# Nanobody replacements against a Bacillaceae Dabb family protein

Target, a Dabb family protein from Bacillaceae (possibly one domain of it): MVEHLTFINFGNEEIEDKKVDLIDKIKAFNNHIPGVIDAQAGENFKEGFDFGISIRFKDKKSFEEYIPHPKHQEVASLLREMEMSDFTVVDFEF

Starting nanobody: QVQLQESGGGLVQAGGSLRLSCAASGTTSSIRIMGWYRQAPGKEREFVAAIHYQGLTLYADSVKGRFTISRDNAKNTVYLQMNSLKPEDTAVYYCAVSFDDRFRGGKFDYWGQGTQVTVSS

This is the structural model for those sequences.
């Protein structure tokens, strides 16, 4: 399995409606993207990065096919509108 | 070592568009972040835009809404579509790449030679 973790800071505080839409779209990935086992997203309730995304894939192949997938690209476009100021990614196999 | 080749610069009138390209070669490892910086005469090099392998994007405030960064992972190539160009966009544009998944405000390991963009009023 592959766990794909993304942590994001937003530069704009006037994006709350977009955060709800973002969370809903990510949580729906396992219904629309082959090989996604689970997908979760939410605001950080502590200090540090503002927002976290966790996506679990069946294998590395499913993860690579996710990158060009239209439903993933839809989320990437929404994130562009939300004006990210920083990000980091951690990917690991288990 | 990684080699970067920029193309697509030139002279354009204000309000016009240009598309920059940069192809990376000399590596079998996945390039994590590709980006664009620019330097105007007498000014320090400044961040323009960056894109992660997965499509995460960052833009400088001065170019948001006008510039679009994209990449083709299979070709190790990054693009910068520059629309609604202003004289203030005149600079040498540099391609840069990183093998780190963290964005760090312009800490890139490999740089291109630059391509000139000139916007006339």
């Amino acid at each position: 399995m592959v766990e794909h973790l993304t942590f994001i800071n937003f530069g704009n505080e006037e994006i709350e409606d977009k955060k709800v839409d973002l969370i809903d779209k990510i949580k729906a990935f396992n219904n629309h993207i082959p090989g996604v086992i689970d997908a979760q997203a939410g605001e950080n309730f502590k200090e540090g990065f503002d927002f976290g995304i966790s996506i679990r894939f069946k294998d590395k192949k499913s993860f690579e096919e996710y990158i060009p997938h239209p439903k993933h690209q839809e989320v990437a476009s929404l994130l562009r509108e939300m004006e990210m100021s920083d990000f980091t990614v951690v990917d690991f196999e288990f | 070592q990684v080699q970067l080749q920029e193309s697509g610069g030139g002279l354009v009138q204000a309000g016009g568009s240009l598309r920059l390209s940069c192809a990376a070669s000399g590596t079998t490892s996945s390039i994590r972040i590709m980006g664009w910086y620019r330097q105007a005469p007498g000014k320090e090099r400044e961040f323009v835009a960056a894109i992660h392998y997965q499509g995460l994007t960052l833009y400088a405030d001065s170019v948001k809404g006008r510039f679009t960064i994209s990449r083709d992972n299979a070709k190790n190539t990054v693009y910068l579509q520059m629309n609604s160009l202003k004289p203030e966009d005149t600079a040498v544009y540099y391609c840069a790449v990183s093998f780190d998944d963290r964005f760090r405000g312009g800490k890139f390991d490999y740089w291109g030679q630059g391509t000139q963009v000139t916007v006339s009023s």

The site spans the target's strand residues His4, Thr6, Ile8, Ser85 to Val89 and Asp91, helical residues between Phe63 and Arg80, and loop residues Glu83 and Met84. Initially, the binder's CDR2 reaches both strands and helices, CDR3 lies along the strand bearing Phe87, and CDR1 meets Phe87 and Asp91. Numbering is sequential along each chain, without an antibody scheme.

Nothing here is measured: the structures are predicted, and each effect is judged by how the model scores the interface.

## 1. L56F

The binder's Leu56, in CDR2, rests against the target's Thr6, Met84 and Phe87. By the score, the phenylalanine mutant is far inferior to the start, which remains the working design. The model cannot place this binder reliably, so its contacts are unknown. A rigid ring may be too bulky for the space leucine fills.

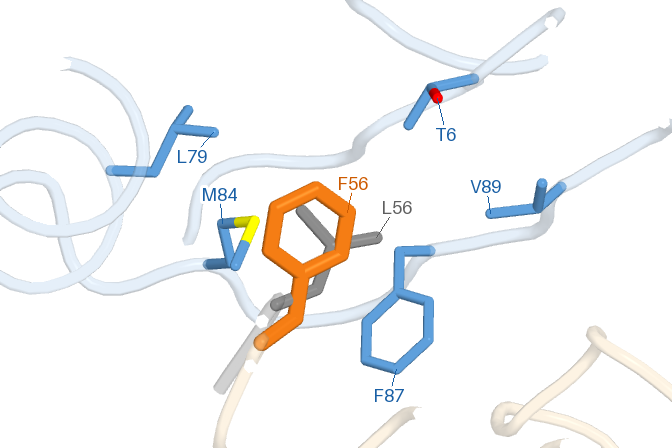
L56F near target Thr6, Met84 and Phe87, with the old side chain gray, the new one orange and target residues blue. In every panel, a dashed line is a polar contact in that particular model; the text counts only contacts that most of the models share.

## 2. Q54I

Gln54 in CDR2 hydrogen bonds to target His4 and, through its backbone, to His72. Isoleucine is superior by the score and enters the working design. It keeps the backbone bond and nestles against His4 and Ile67, while binder Arg104 gains a salt bridge to target Asp86. Nonpolar packing seems to suit this spot between strand and helix better than a polar amide does.

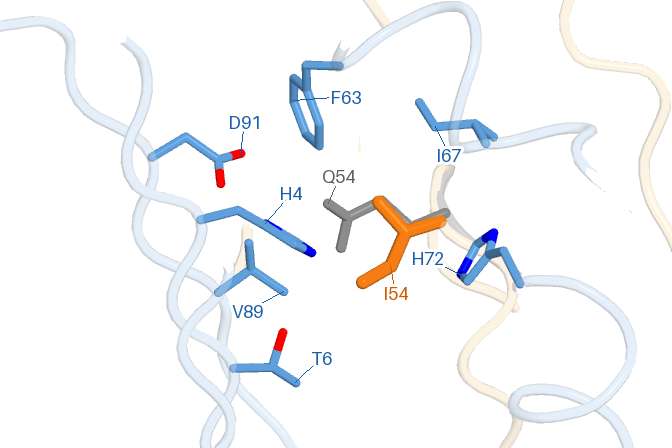
Q54I among target residues including His4, Ile67 and His72.

## 3. T57E

Thr57 in CDR2 only grazes the target's Arg80 and Met84. The score rates this mutant superior, and it becomes the working design. Glu57 lies against Arg80 and forms a salt bridge with it. The longer, negatively charged side chain probably makes use of a positive charge that threonine leaves unpaired.

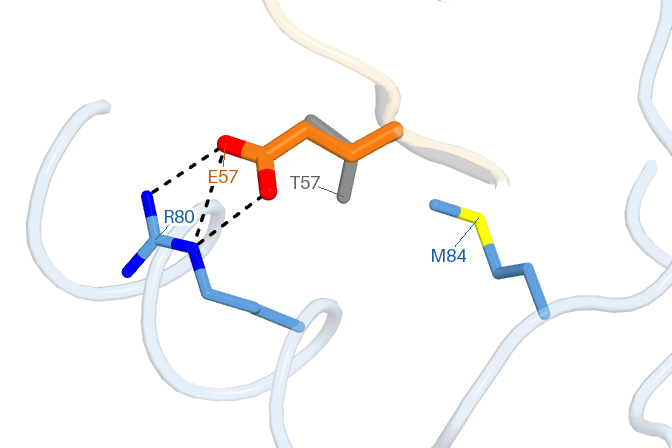
T57E beside target Arg80 and Met84.

## 4. L56S

Serine takes the place of binder Leu56, which contacts target Thr6, Met84 and Phe87. The result is far inferior by the score, so leucine stays. No dependable binding arrangement emerges. A small polar side chain presumably leaves this largely hydrophobic patch unfilled.

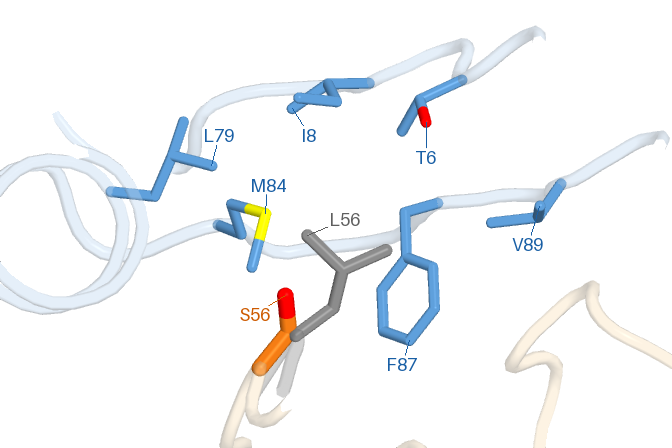
L56S with target residues including Thr6, Ile8, Met84 and Phe87.

## 5. D101W

Asp101 in CDR3 touches target Val89 and sits near the like charge of Asp91. With tryptophan, the design is inferior by a wide margin and is set aside. Trp101 contacts Thr88 and Val90 and pairs its backbone with that of Val89. However, binder Phe103 loses its backbone hydrogen bond to target Phe87, binder Ile33 parts from Phe87, and binder Leu56 parts from Thr6. Accommodating the large ring appears to displace the surrounding interface.

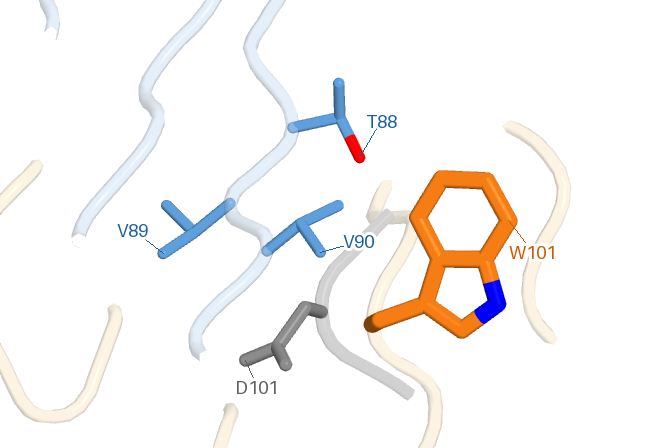
D101W alongside target Thr88, Val89 and Val90.

## 6. E57A

This replacement removes the carboxylate of binder Glu57, which lies against target Arg80 in a salt bridge. Alanine scores as inferior, and glutamate is retained. Ala57 still touches Arg80 but cannot pair with its charge, which supports the idea that the salt bridge is what glutamate contributes.

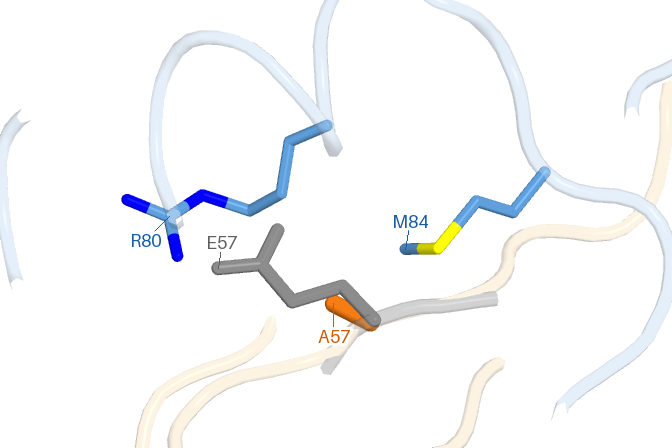
E57A next to target Arg80 and Met84.

## 7. L58V

In the working design, CDR2's Leu58 covers target Met84, Ser85, Asp86 and Phe87. Valine proves superior by the score and is carried forward with Ile54 and Glu57. Val58 keeps the same neighbors except Asp86. The contacts offer no clear explanation, though a compact, beta-branched side chain may fit more easily against this strand.

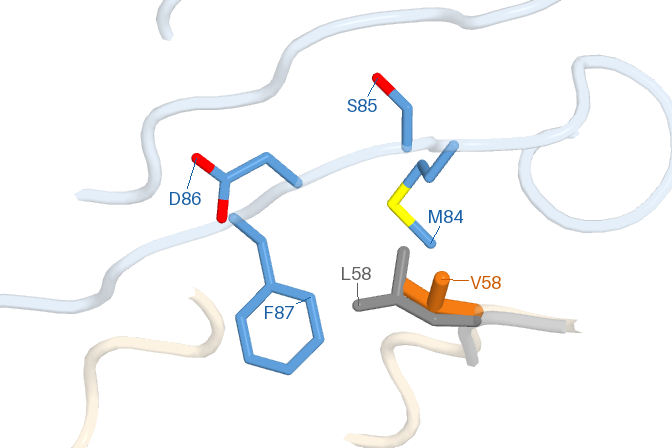
L58V with target Met84, Ser85, Asp86 and Phe87.

## 8. G55H

Gly55 in CDR2 has no side chain and only brushes target Ala76. By the score the histidine mutant is superior, so His55 joins the working design. It makes only glancing contact with the helical residues Ile67, His72 and Ala76. No firm interaction accounts for the gain; histidine may loosely fill a gap or restrain the loop.

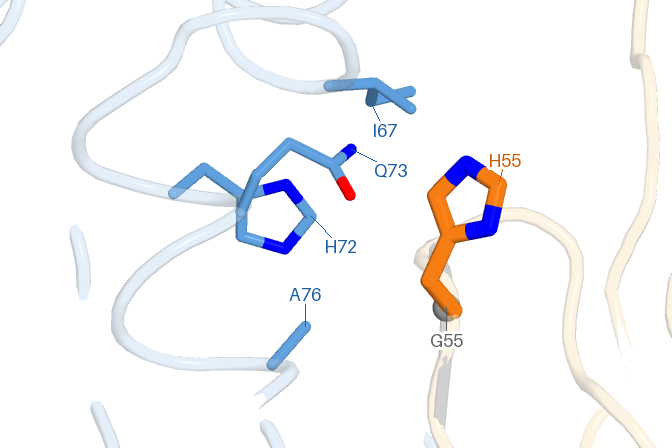
G55H near target Ile67, His72, Gln73 and Ala76.

## 9. D101T

Binder Asp101, still against target Val89, is replaced by a small neutral residue. This mutant is inferior to the working design and is dropped. Thr101 keeps the Val89 contact and adds a hydrogen bond to its backbone, but binder Arg32 loses its salt bridge to target Asp91. As with tryptophan, a local gain comes with a loss elsewhere, suggesting that aspartate helps keep the loops arranged.

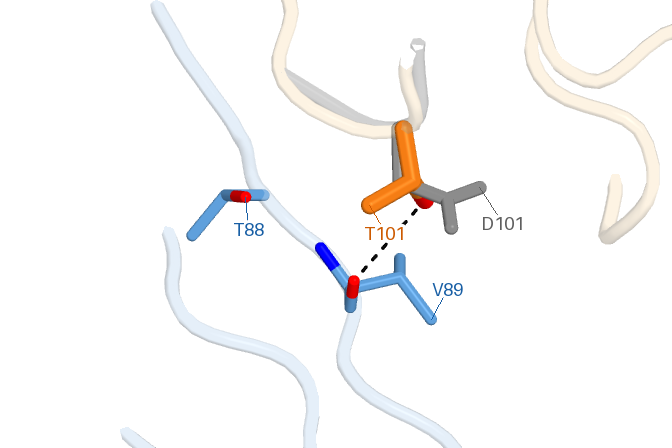
D101T beside target Thr88 and Val89.

## 10. F103P

Phe103 in CDR3 leans on target Phe87, and their backbones share a hydrogen bond. Proline is far inferior by the score and is not kept. Pro103 still touches Phe87, but the bond is gone, consistent with proline's lack of an amide hydrogen. Binder Arg104 loses its hydrogen bonds to target Ser85 and Asp86, and binder Leu56 leaves Thr6, although binder Val58 now reaches Asp86. CDR3's alignment along the strand is probably disturbed.

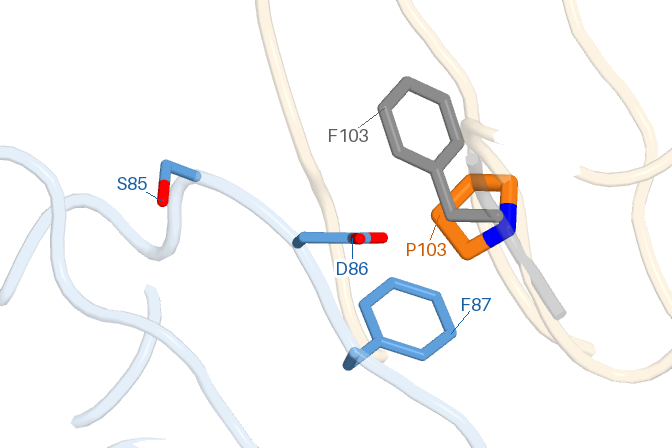
F103P with target Ser85, Asp86 and Phe87.

## 11. F103A

Alanine removes the ring of binder Phe103, beside target Phe87, while leaving an ordinary backbone. The score places it far below the working design, which keeps phenylalanine. Ala103 retains both the backbone bond and contact with Phe87. Elsewhere, binder Leu56 and Arg102 separate from target Thr6 and Thr88 respectively, and framework Lys64 loses its salt bridge to Glu83. The bond alone seems insufficient: the ring, absent from both mutants here, may help seat the binder.

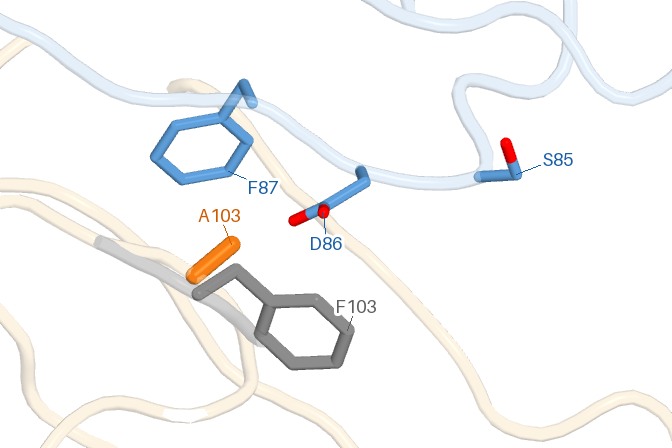
F103A alongside target Ser85, Asp86 and Phe87.

## 12. L56I

Binder Leu56, against target Thr6, Met84 and Phe87, is exchanged for its isomer. The mutant comes out inferior, and leucine remains. Ile56 holds on to Met84 and Phe87 but misses Thr6, and binder Ile54 loses target Ile67. Taken with phenylalanine and serine, this suggests that the patch selects for leucine's shape as well as its size and hydrophobicity.

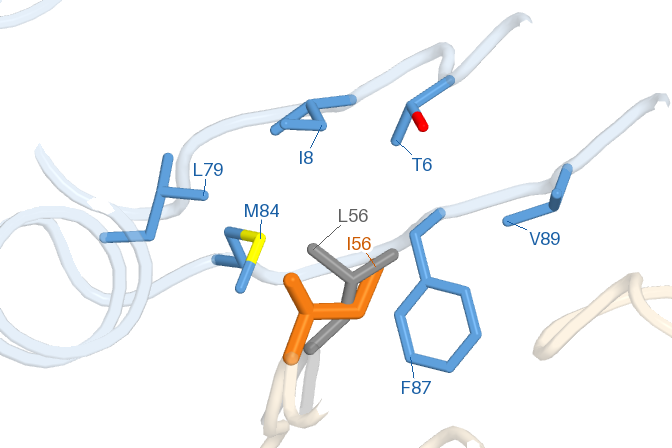
L56I among target residues including Thr6, Leu79, Met84 and Phe87.

## 13. Y59T

Tyr59 in CDR2 now only skims target Arg80. Threonine is about level by the score, leaving the working design unchanged. Thr59 has no persistent target contact, while binder Lys64 gains packing against target Glu83 and the backbone of binder Ile69 hydrogen bonds to Arg80. Either the ring contributes little or these additions offset its loss.

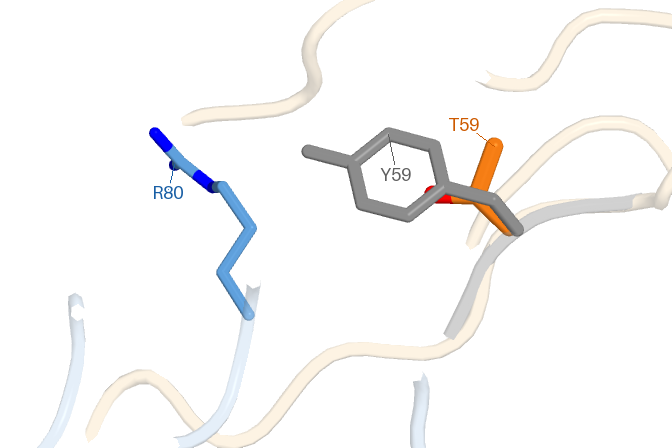
Y59T near target Arg80.

## 14. R104T

Arg104 in CDR3 hydrogen bonds to the backbone of target Ser85, rests on Asp86 and bonds to it through its own backbone. The mutant and the working design score about equally, and arginine stays. Thr104 keeps the backbone bond to Asp86 and gains another hydrogen bond to it, giving up the Ser85 bond and the packing. The two polar arrangements appear roughly interchangeable.

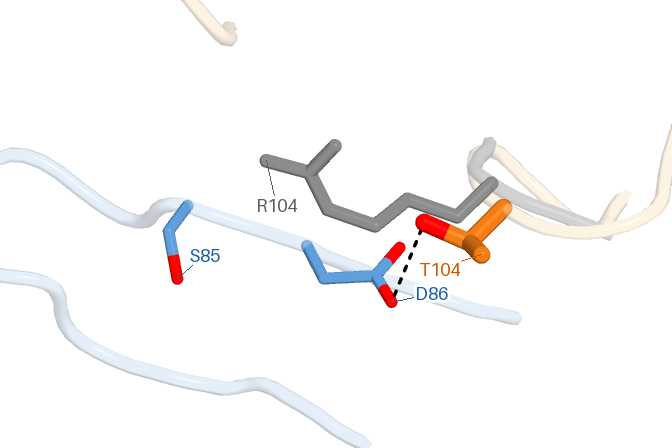
R104T beside target Ser85 and Asp86.

## 15. H55V

Binder His55 sits lightly against target Ile67, His72 and Ala76. Valine gives a greatly inferior score and is discarded. Val55 turns up at a different patch, Thr6, Met84 and Phe87, which binder Leu56 occupies in the working design. Binder Arg32 loses its bridge to Asp91, and binder Tyr53 its hydrogen bond to Glu64. Valine probably draws the loop out of position toward the hydrophobic patch, as glycine and histidine do not.

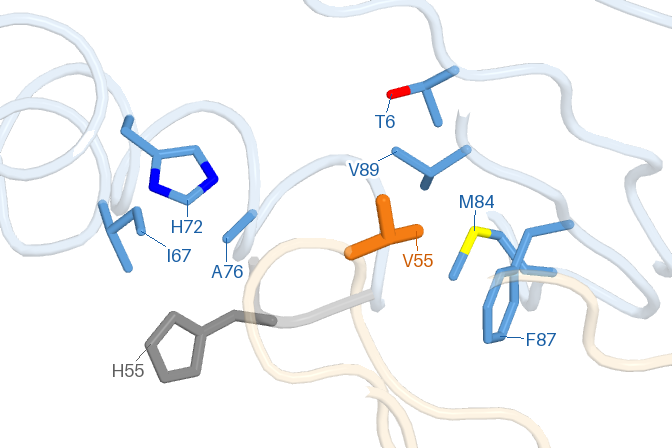
H55V with target Thr6, Ile67, His72, Ala76, Met84 and Phe87.

## 16. H52Y

His52 in CDR2 lies over target Phe87 and Val89. By the score, tyrosine is far inferior, so histidine is kept. Tyr52 touches the same pair, and binder Asp101 gains a backbone bond with Val89. Yet binder Tyr53 loses its bond to target Glu64, and binder Ile54 loses both its His4 contact and its backbone bond to His72. The larger ring likely pushes the adjoining part of CDR2 out of place.

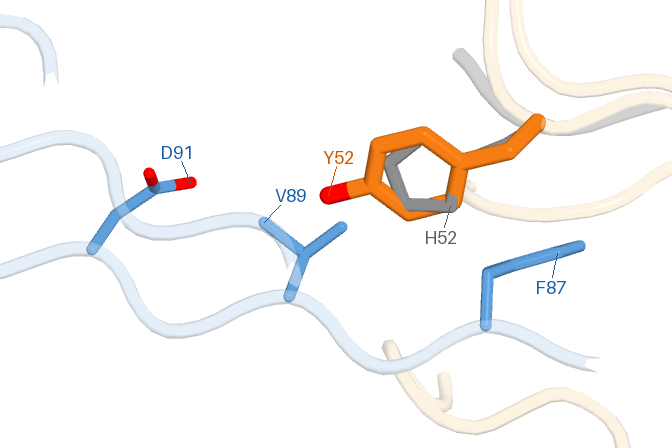
H52Y near target Phe87, Val89 and Asp91.

## 17. R102L

Arg102 in CDR3 lies against target Thr88. The leucine replacement is inferior by the score and is not adopted. Leu102 makes only faint contact with Phe87 and Thr88. Since arginine forms no salt bridge with the target here, its reach may matter more than its charge.

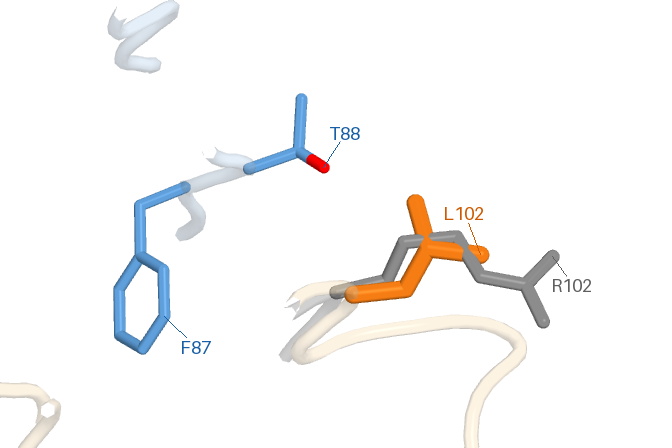
R102L next to target Phe87 and Thr88.

## 18. R32Q

Arg32 in CDR1 forms a salt bridge with target Asp91. Glutamine leaves the score essentially unchanged, and the working design keeps arginine. Gln32 has no lasting contact with the target. The bridge therefore seems dispensable, and its loss in earlier mutants is more likely a sign of rearrangement than the cause of their decline.

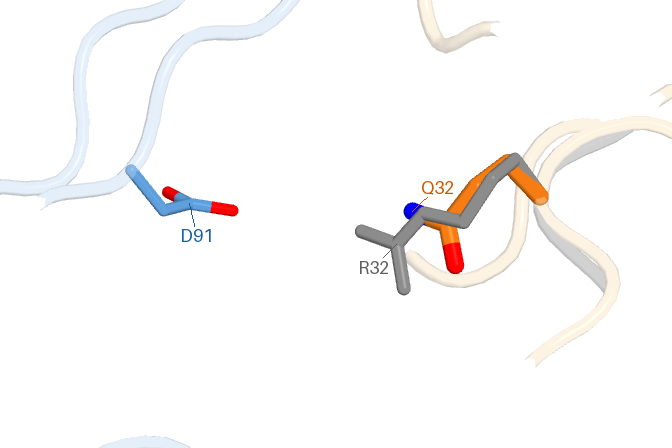
R32Q beside target Asp91.

## 19. I33S

Ile33 in CDR1 presses against target Phe87. The serine mutant is far inferior by the score, and isoleucine stays. Ser33 makes no consistent target contact. Binder Tyr53 trades target Glu64 and Ile67 for packing against Phe63 and a hydrogen bond to Asp91, which loses its bridge to binder Arg32. Isoleucine's bulk probably both covers Phe87 and supports neighboring CDR2.

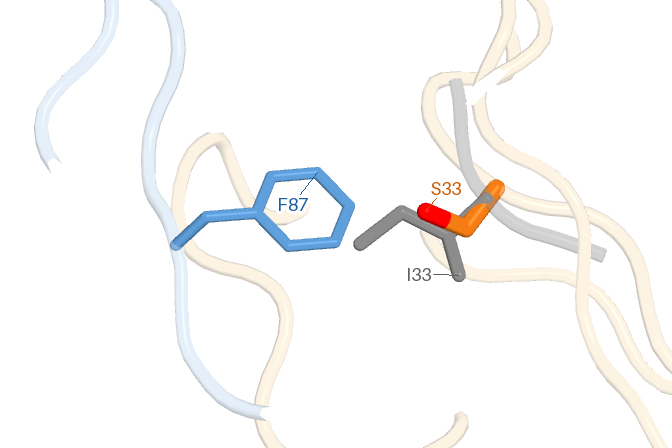
I33S near target Phe87.

## The final design and what the target wants

The best design carries Q54I, G55H, T57E and L58V, all in CDR2. It is far superior to the start by the score, and its interface is predicted with confidence.

Final nanobody: QVQLQESGGGLVQAGGSLRLSCAASGTTSSIRIMGWYRQAPGKEREFVAAIHYIHLEVYADSVKGRFTISRDNAKNTVYLQMNSLKPEDTAVYYCAVSFDDRFRGGKFDYWGQGTQVTVSS

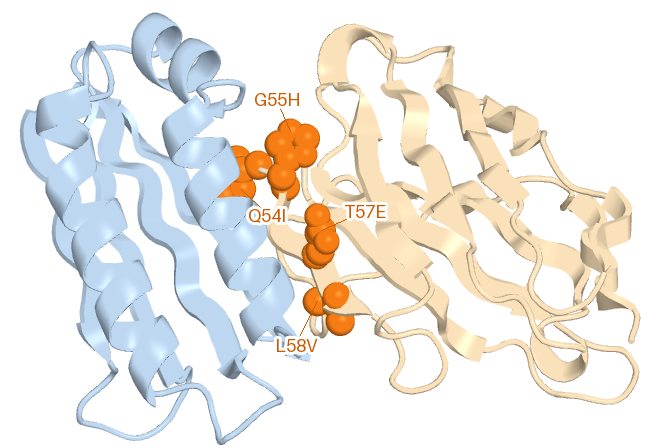
The whole final complex, with the target pale blue, the binder pale orange and the side chains of Q54I, G55H, T57E and L58V as orange spheres.

The predictions favor a binder that surrounds target Phe87 with closely fitted side chains: aliphatic Ile33, a modest ring at His52, leucine specifically at 56, compact Val58 and aromatic Phe103. Along the same target strand, they favor a CDR3 that can form backbone hydrogen bonds at 103 and 104, with Asp101 beside target Val89 and the long Arg102 against Thr88.

Toward the helices, the modelled preference is for a hydrophobic residue at binder position 54, between target His4 and Ile67, histidine at 55, and an acidic residue at 57 to pair with Arg80. Binder positions 32, 59 and 104 each tolerate the one neutral polar replacement tried.

The predictions disfavor larger aromatic side chains at 52, 56 and 101, serine at 33 or 56, valine at 55, and alanine or proline at 103. Smaller penalties attend isoleucine at 56, alanine at 57, threonine at 101 and leucine at 102. A new local contact is not enough when the packing around Phe87 or the placement of CDR2 is disturbed.